The target was the HTH-type transcriptional repressor NsrR from Maritalea.

Target sequence: MHLTSQTDYSLRLLMLLGMVAPNKMTISQVANILKLKRNHLTKIVHHLAKHDILHTSRGKSGGISLSEVAPDKTITELIRISEPNFALVECLDRKKCACEFAGYCELTALFTSARTAFFDVLSDKTLGDIIRSKKQSSPLLNKRIVAESM

Starting minibinder: SKELAERLIKELREIDPDAADEHQANADDIEEENGSDEDIAHLIEYIAYLIEKYRTNGDAAAA

The two are predicted to dock like this:
């Protein structure tokens, strides 16, 4: 089971912005650090901005930064914003079309329970919790990344 | 379209020249990498979003 690359890079972007706060970063600076093409990053930034997870600011000192509400979002909430449909629900959509697949009801229930457990674990942590943990566990990396944001 | 992107970048330059320079570079990257029509369409949507947002904030900041 894989999260999409968009979700993976969204979480990485948000953690990066949290590590450099209150500094802001340009698209080009983030793309360089994450080794991501600018057009891919632009799609991610636009999507997160429309959901009020990050802000864009104009001017010489402008760039992208976390919104005030972003650190309070659970990892589950961030994944739901970035993943329009989690892969495990596909079985539910096809269930009503196949009478010969009566056994699929039990498998669908199992996958639903597994998805619930997956998100229960991720709902115990906020973006802010992860950022704080990362700063504590990797202080030299944090200093280097802050320097690259300047 | 590329023409629309160029027109929006020109408009963005009147508001935020640094952002316009950055997204001109983004547009050039898409062209150089033989990017899809979807890639340029997404860039257009983002530039339009910035223009609308910055006009609103610019009016508030000027007040």

All structures and binding outcomes here came from computation, not from experimental measurement.

The first design, L43K+E45R, edited the binder's third helix, where Leu43 had no consistent target contact and Glu45 only grazed the target's His46. Versus the starting design, it was predicted to bind far worse. No reliable complex emerged. The added positive charge may have suited this lysine- and arginine-rich site poorly, or losing the leucine may have unsettled the binder's fold.

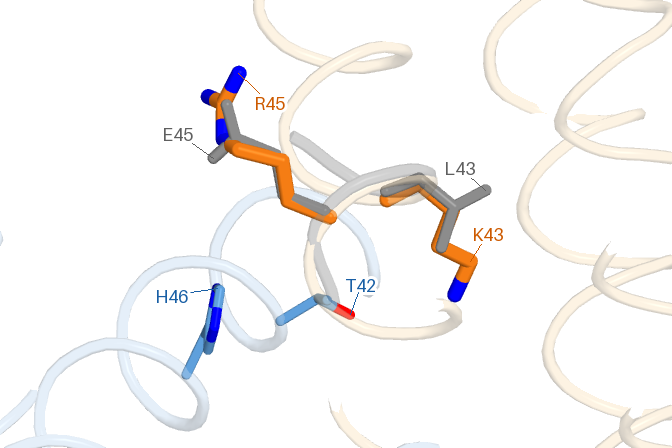
L43K+E45R laid onto the earlier pose near target Thr42 and His46, with old side chains gray, new ones orange and target residues blue. In every panel, a dashed line is a polar contact in that particular model; the text follows the consensus of the predictions, so the two can differ.

N26H replaced a second-helix asparagine that lay against target Arg38 and hydrogen-bonded to Thr42 and the Asn39 backbone. Predicted affinity stayed about the same. Histidine touched Arg38 and Asn39 and hydrogen-bonded to the latter, but lost Thr42, apparently an even trade. The starting design remained the incumbent.

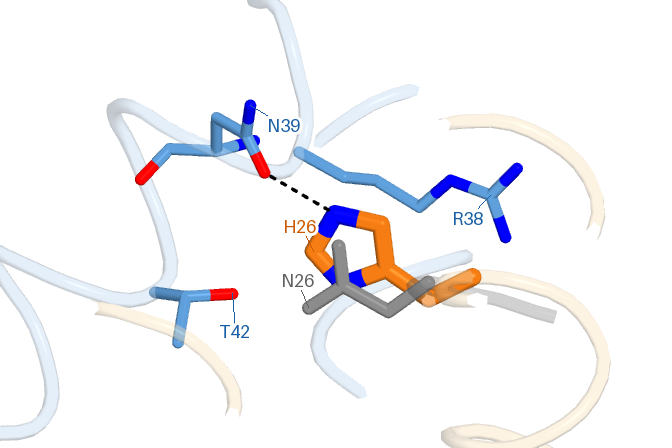
N26H with target Arg38, Asn39 and Thr42.

Y54I removed a third-helix tyrosine that hydrogen-bonded to target Thr56 and lay along Thr56, Ser57 and Arg58. So edited, the binder was expected to bind much less strongly. The model found no convincing placement for it, suggesting that a short, branched side chain could not replace a broad ring with a polar group.

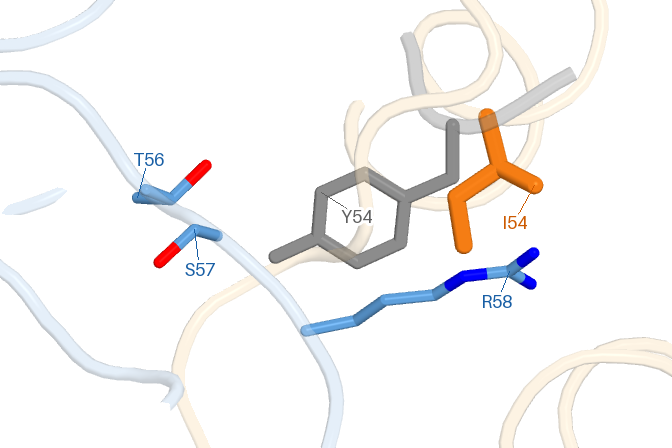
Y54I with target Thr56, Ser57 and Arg58.

I15Y+Y54M changed the same tyrosine along with first-helix Ile15, which rested against target Arg58. Much weaker binding was computed. The binding geometry was again uncertain. Losing the ring at 54 was a plausible cause, though the bulkier residue at 15 could also have interfered.

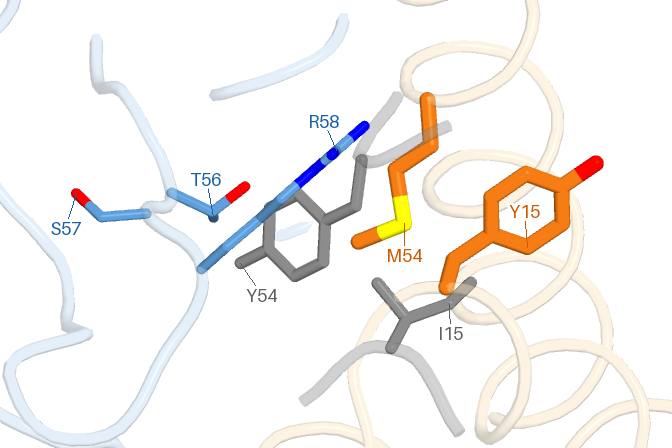
I15Y+Y54M with target Thr56, Ser57 and Arg58.

N26D+S36D altered the binder's Asn26, beside target Arg38, Asn39 and Thr42, and loop residue Ser36, which had no regular partner. The complex was predicted to form far less readily, and no dependable structure was obtained. Aspartate lacks asparagine's hydrogen-bond donor and is costly to bury, which may have outweighed any attraction to Arg38, but the edits were not separated.

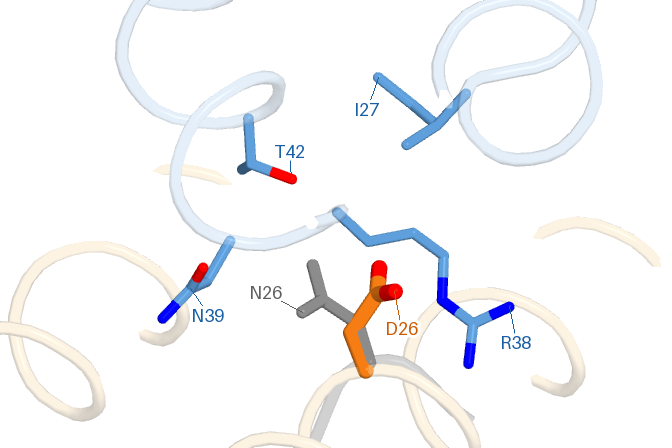
N26D laid onto the earlier pose with target Ile27, Arg38, Asn39 and Thr42.

I30Y+Y49F edited second-helix Ile30, which touched target Asn39, and third-helix Tyr49, which touched His46 and Ala49. Versus the incumbent, modelled binding was worse. Both new residues kept those partners, but binder Glu22 and Asn26 lost hydrogen bonds to target Ser28 and Asn39. With other contacts gained, the cause was unclear, and the starting design stood.

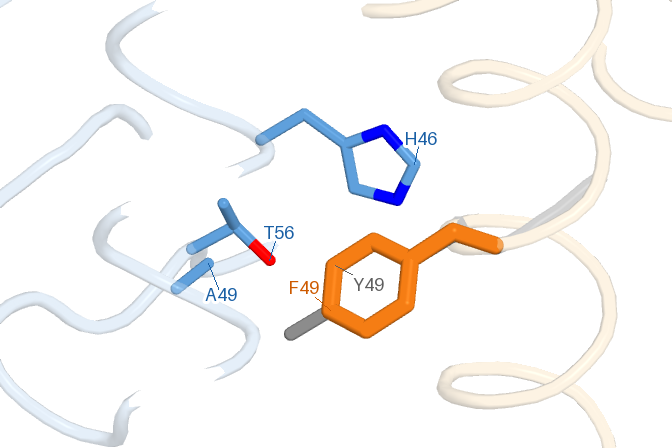
Y49F with target His46, Ala49 and Thr56.

D18Y replaced a second-helix aspartate that scarcely reached the target's loop residues Gly59 and Lys60. Predicted affinity went up. The tyrosine settled against both, probably because a flat ring can cover the exposed backbone of glycine and the hydrocarbon stem of lysine. This design became the incumbent.

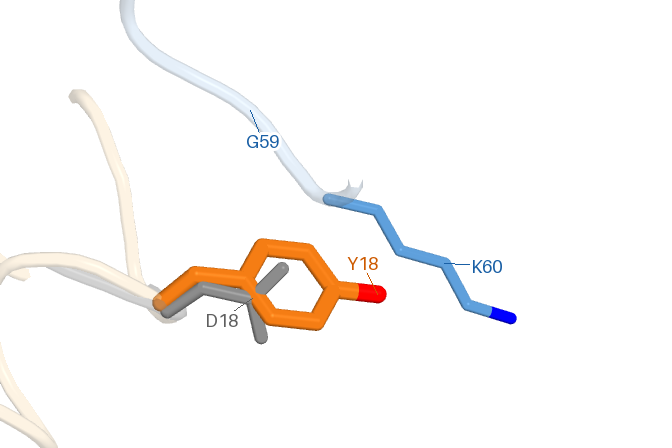
D18Y with target Gly59 and Lys60.

N26I returned to the asparagine that leaned on target Arg38 and hydrogen-bonded to Asn39 and Thr42. With this edit, the binder was expected to bind more strongly. Isoleucine nestled among all of them and also reached Ile27. Nonpolar contact seemed to outweigh the lost hydrogen bonds, including one from binder Glu22 to target Ser28. N26I joined D18Y in the incumbent.

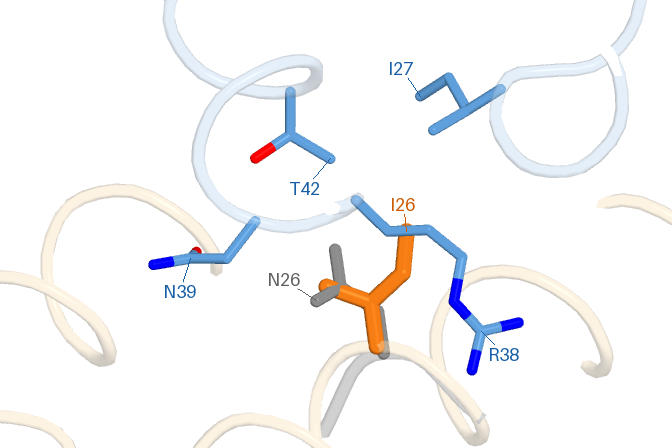
N26I with target Ile27, Arg38, Asn39 and Thr42.

D16N+I26D changed that isoleucine together with binder loop residue Asp16, which lay against target Arg58 and hydrogen-bonded to the Gly59 backbone. The computation gave far weaker binding, with no trustworthy arrangement of the complex. Placing a charge next to target Ile27 and removing one next to Arg58 could each have hurt.

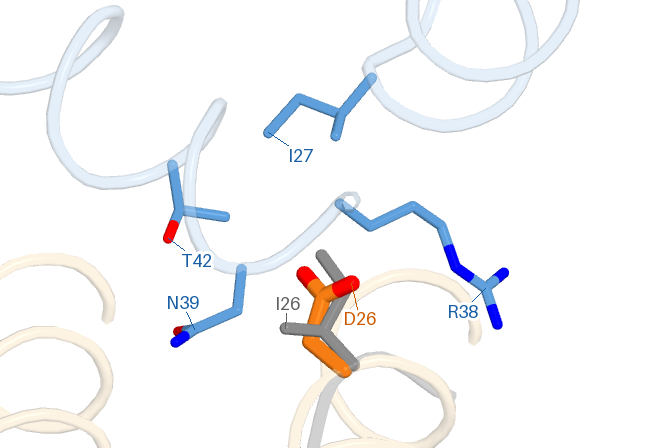
I26D laid onto the earlier pose with target Ile27, Arg38, Asn39 and Thr42.

H23V+Y54W edited second-helix His23, which only brushed target Ile27 and Thr42, and Tyr54, the ring along Thr56, Ser57 and Arg58. The complex was predicted to form more readily. Tryptophan covered the same stretch and hydrogen-bonded to the Thr56 backbone, while valine made no lasting contact. Binder Tyr46 and Tyr49 gained target Ile27 and Lys50, respectively, although binder Lys53 lost its hydrogen bonds to Thr56 and Ile26 lost touch with Thr42. The larger ring was a plausible contributor, but neither edit was tested alone. Both entered the incumbent.

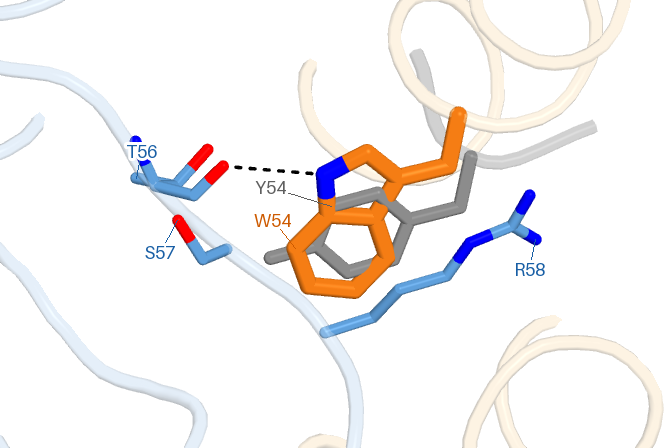
Y54W with target Thr56, Ser57 and Arg58.

Y18F removed the hydroxyl from the binder's ring against target Gly59 and Lys60. Versus the incumbent, it was predicted to bind about equally well. Phenylalanine kept the same contacts, implying that the ring mattered more than the hydroxyl. Tyr18 was retained.

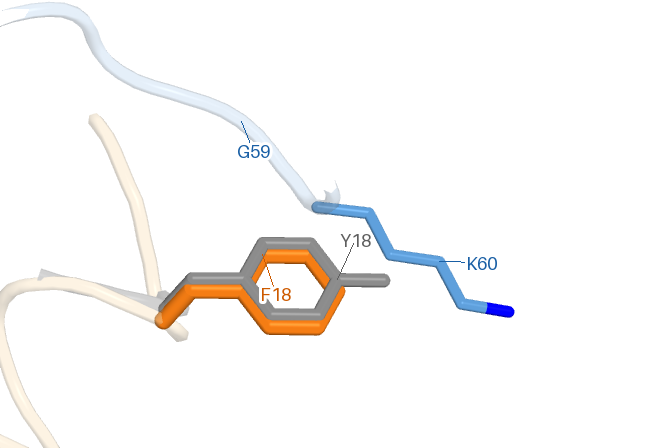
Y18F with target Gly59 and Lys60.

K53R replaced a third-helix lysine that by now only skimmed target Thr56. Predicted affinity was essentially unchanged. Arginine kept the charge and made only glancing contact with target His55 and Thr56, so it probably had little to add. The edit was not kept.

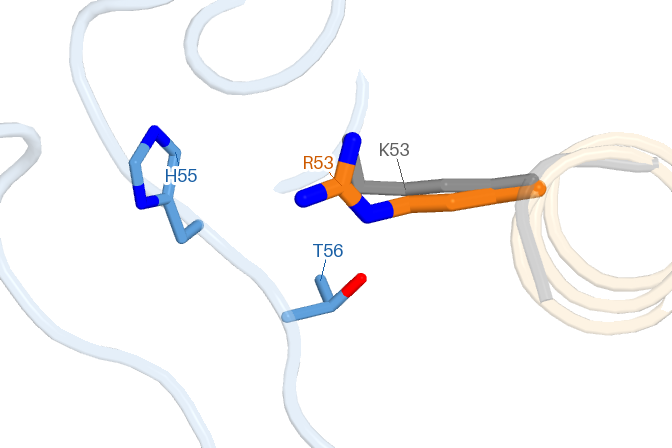
K53R with target His55 and Thr56.

D16H changed only the loop aspartate that met target Arg58 and the Gly59 backbone. The edited binder was expected to bind much less strongly. Histidine touched both and kept the hydrogen bond, but binder Ile15 lost target Arg58, Tyr18 lost Gly59 and Glu22 lost Thr26. The ring may have displaced its neighbours, and the missing negative charge near Arg58 may have added to the cost.

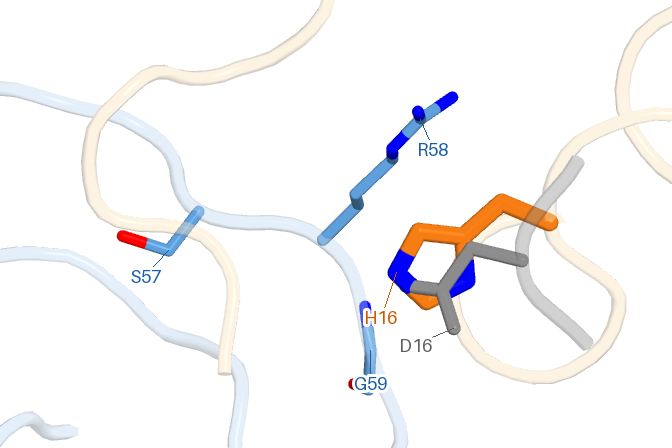
D16H with target Ser57, Arg58 and Gly59.

Y18D+I30L edited the binder's tyrosine on target Gly59 and Lys60 and its isoleucine on Asn39. Computed binding was weaker. Leucine still touched Asn39, whereas aspartate again hardly reached the loop. This fitted the earlier gain from D18Y, although a cost from I30L could not be excluded.

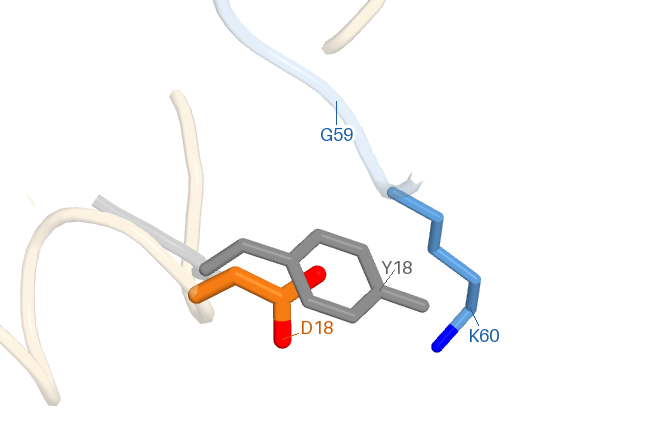
Y18D with target Gly59 and Lys60.

H42F replaced a third-helix histidine resting against target Lys43. The complex was predicted to form less readily. Phenylalanine kept that contact, but binder Tyr46 lost target Val45 and Tyr49 lost Lys50. A small shift of the helix might have been responsible, and a new salt bridge from binder Glu33 to target Lys37 did not appear to compensate.

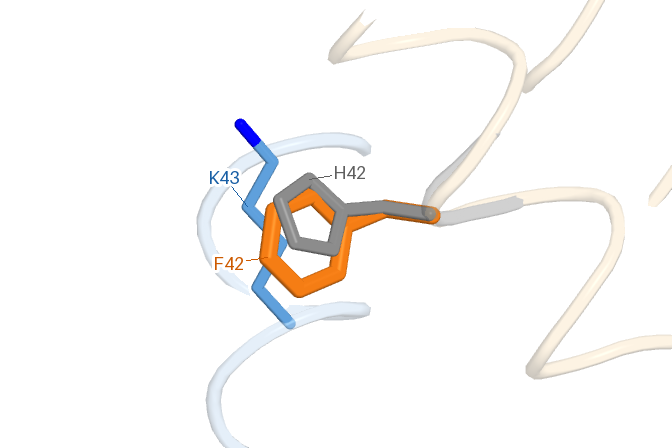
H42F with target Lys43.

D39L+Y46H edited two third-helix residues. Asp39 hydrogen-bonded to target Asn39 and formed a salt bridge with Lys43, while Tyr46 spanned target Ile27, Thr42, Val45 and His46. Versus the incumbent, modelled binding was far worse. Leucine touched target Asn39 and His40 but could make neither polar interaction, and the smaller histidine no longer reached Ile27 or Val45. Either loss could have driven the decline.

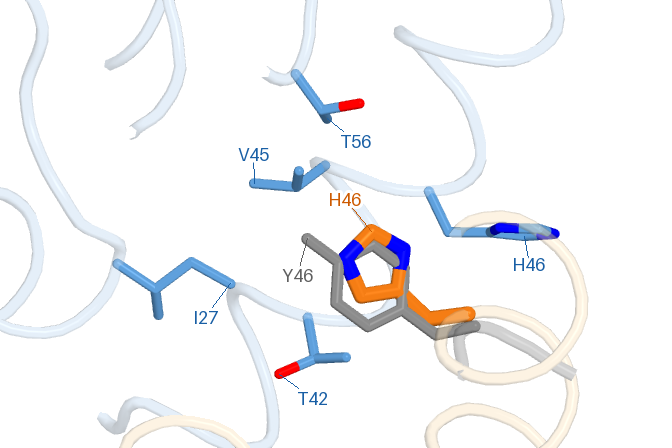
Y46H with target Ile27, Thr42, Val45, His46 and Thr56.

I26L exchanged the binder's isoleucine, which in the incumbent touched target Ile27 and Asn39, for its isomer. Predicted affinity went down. Leucine met Arg38 and Thr42 instead, and binder Tyr46 lost target Val45. Because the isomers differ mainly in where they branch, shape seemed to matter here as well as hydrophobicity. Ile26 stayed.

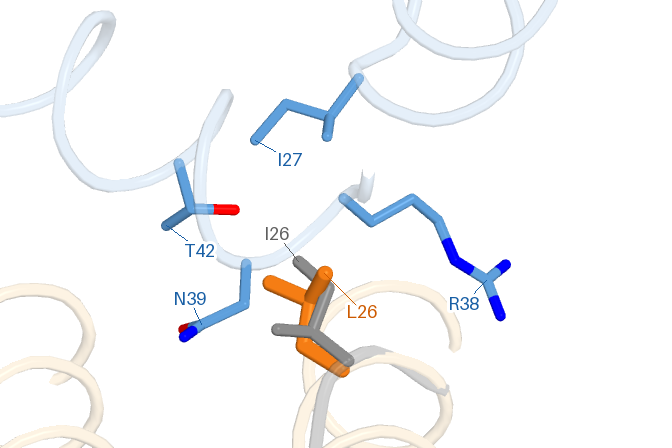
I26L with target Ile27, Arg38, Asn39 and Thr42.

The best design overall carried D18Y+H23V+N26I+Y54W. It was predicted to bind far better than the starting design, with a confidently modelled interface.

Final sequence: SKELAERLIKELREIDPYAADEVQAIADDIEEENGSDEDIAHLIEYIAYLIEKWRTNGDAAAA

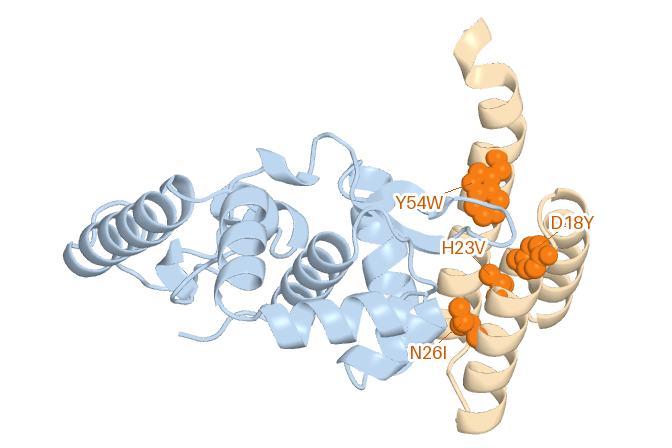
The final complex, with the target pale blue, the binder pale orange and side chains that differ from the start as orange spheres.

For this target, the predictions favored aromatic rings along the stretch from Thr56 to Lys60. Binder position 18 took tyrosine or phenylalanine against Gly59 and Lys60. Position 54 suited a ring able to hydrogen-bond to Thr56, either tyrosine or, alongside Val23, tryptophan. At binder position 26, near target Ile27 and Asn39, isoleucine was preferred over asparagine and leucine.

The best model also kept binder Tyr46 and Tyr49 against the target helix bearing His46, Ile15 against target Arg58, and His42 against target Lys43. Acidic binder residues complemented the basic surface, with Asp16 near Arg58, Asp29 paired with Arg38 and Asp39 with Lys43, while Glu22 bonded to the backbone of target Ile27 and Ser28. Several of these roles were never tested singly.

The predictions argued against histidine at binder position 16, leucine at 26, phenylalanine at 42 and isoleucine at 54. With less certainty, because the edits came in pairs, they also disfavored aspartate at 26, methionine at 54, positive charges at 43 and 45, and giving up Asp39 and Tyr46.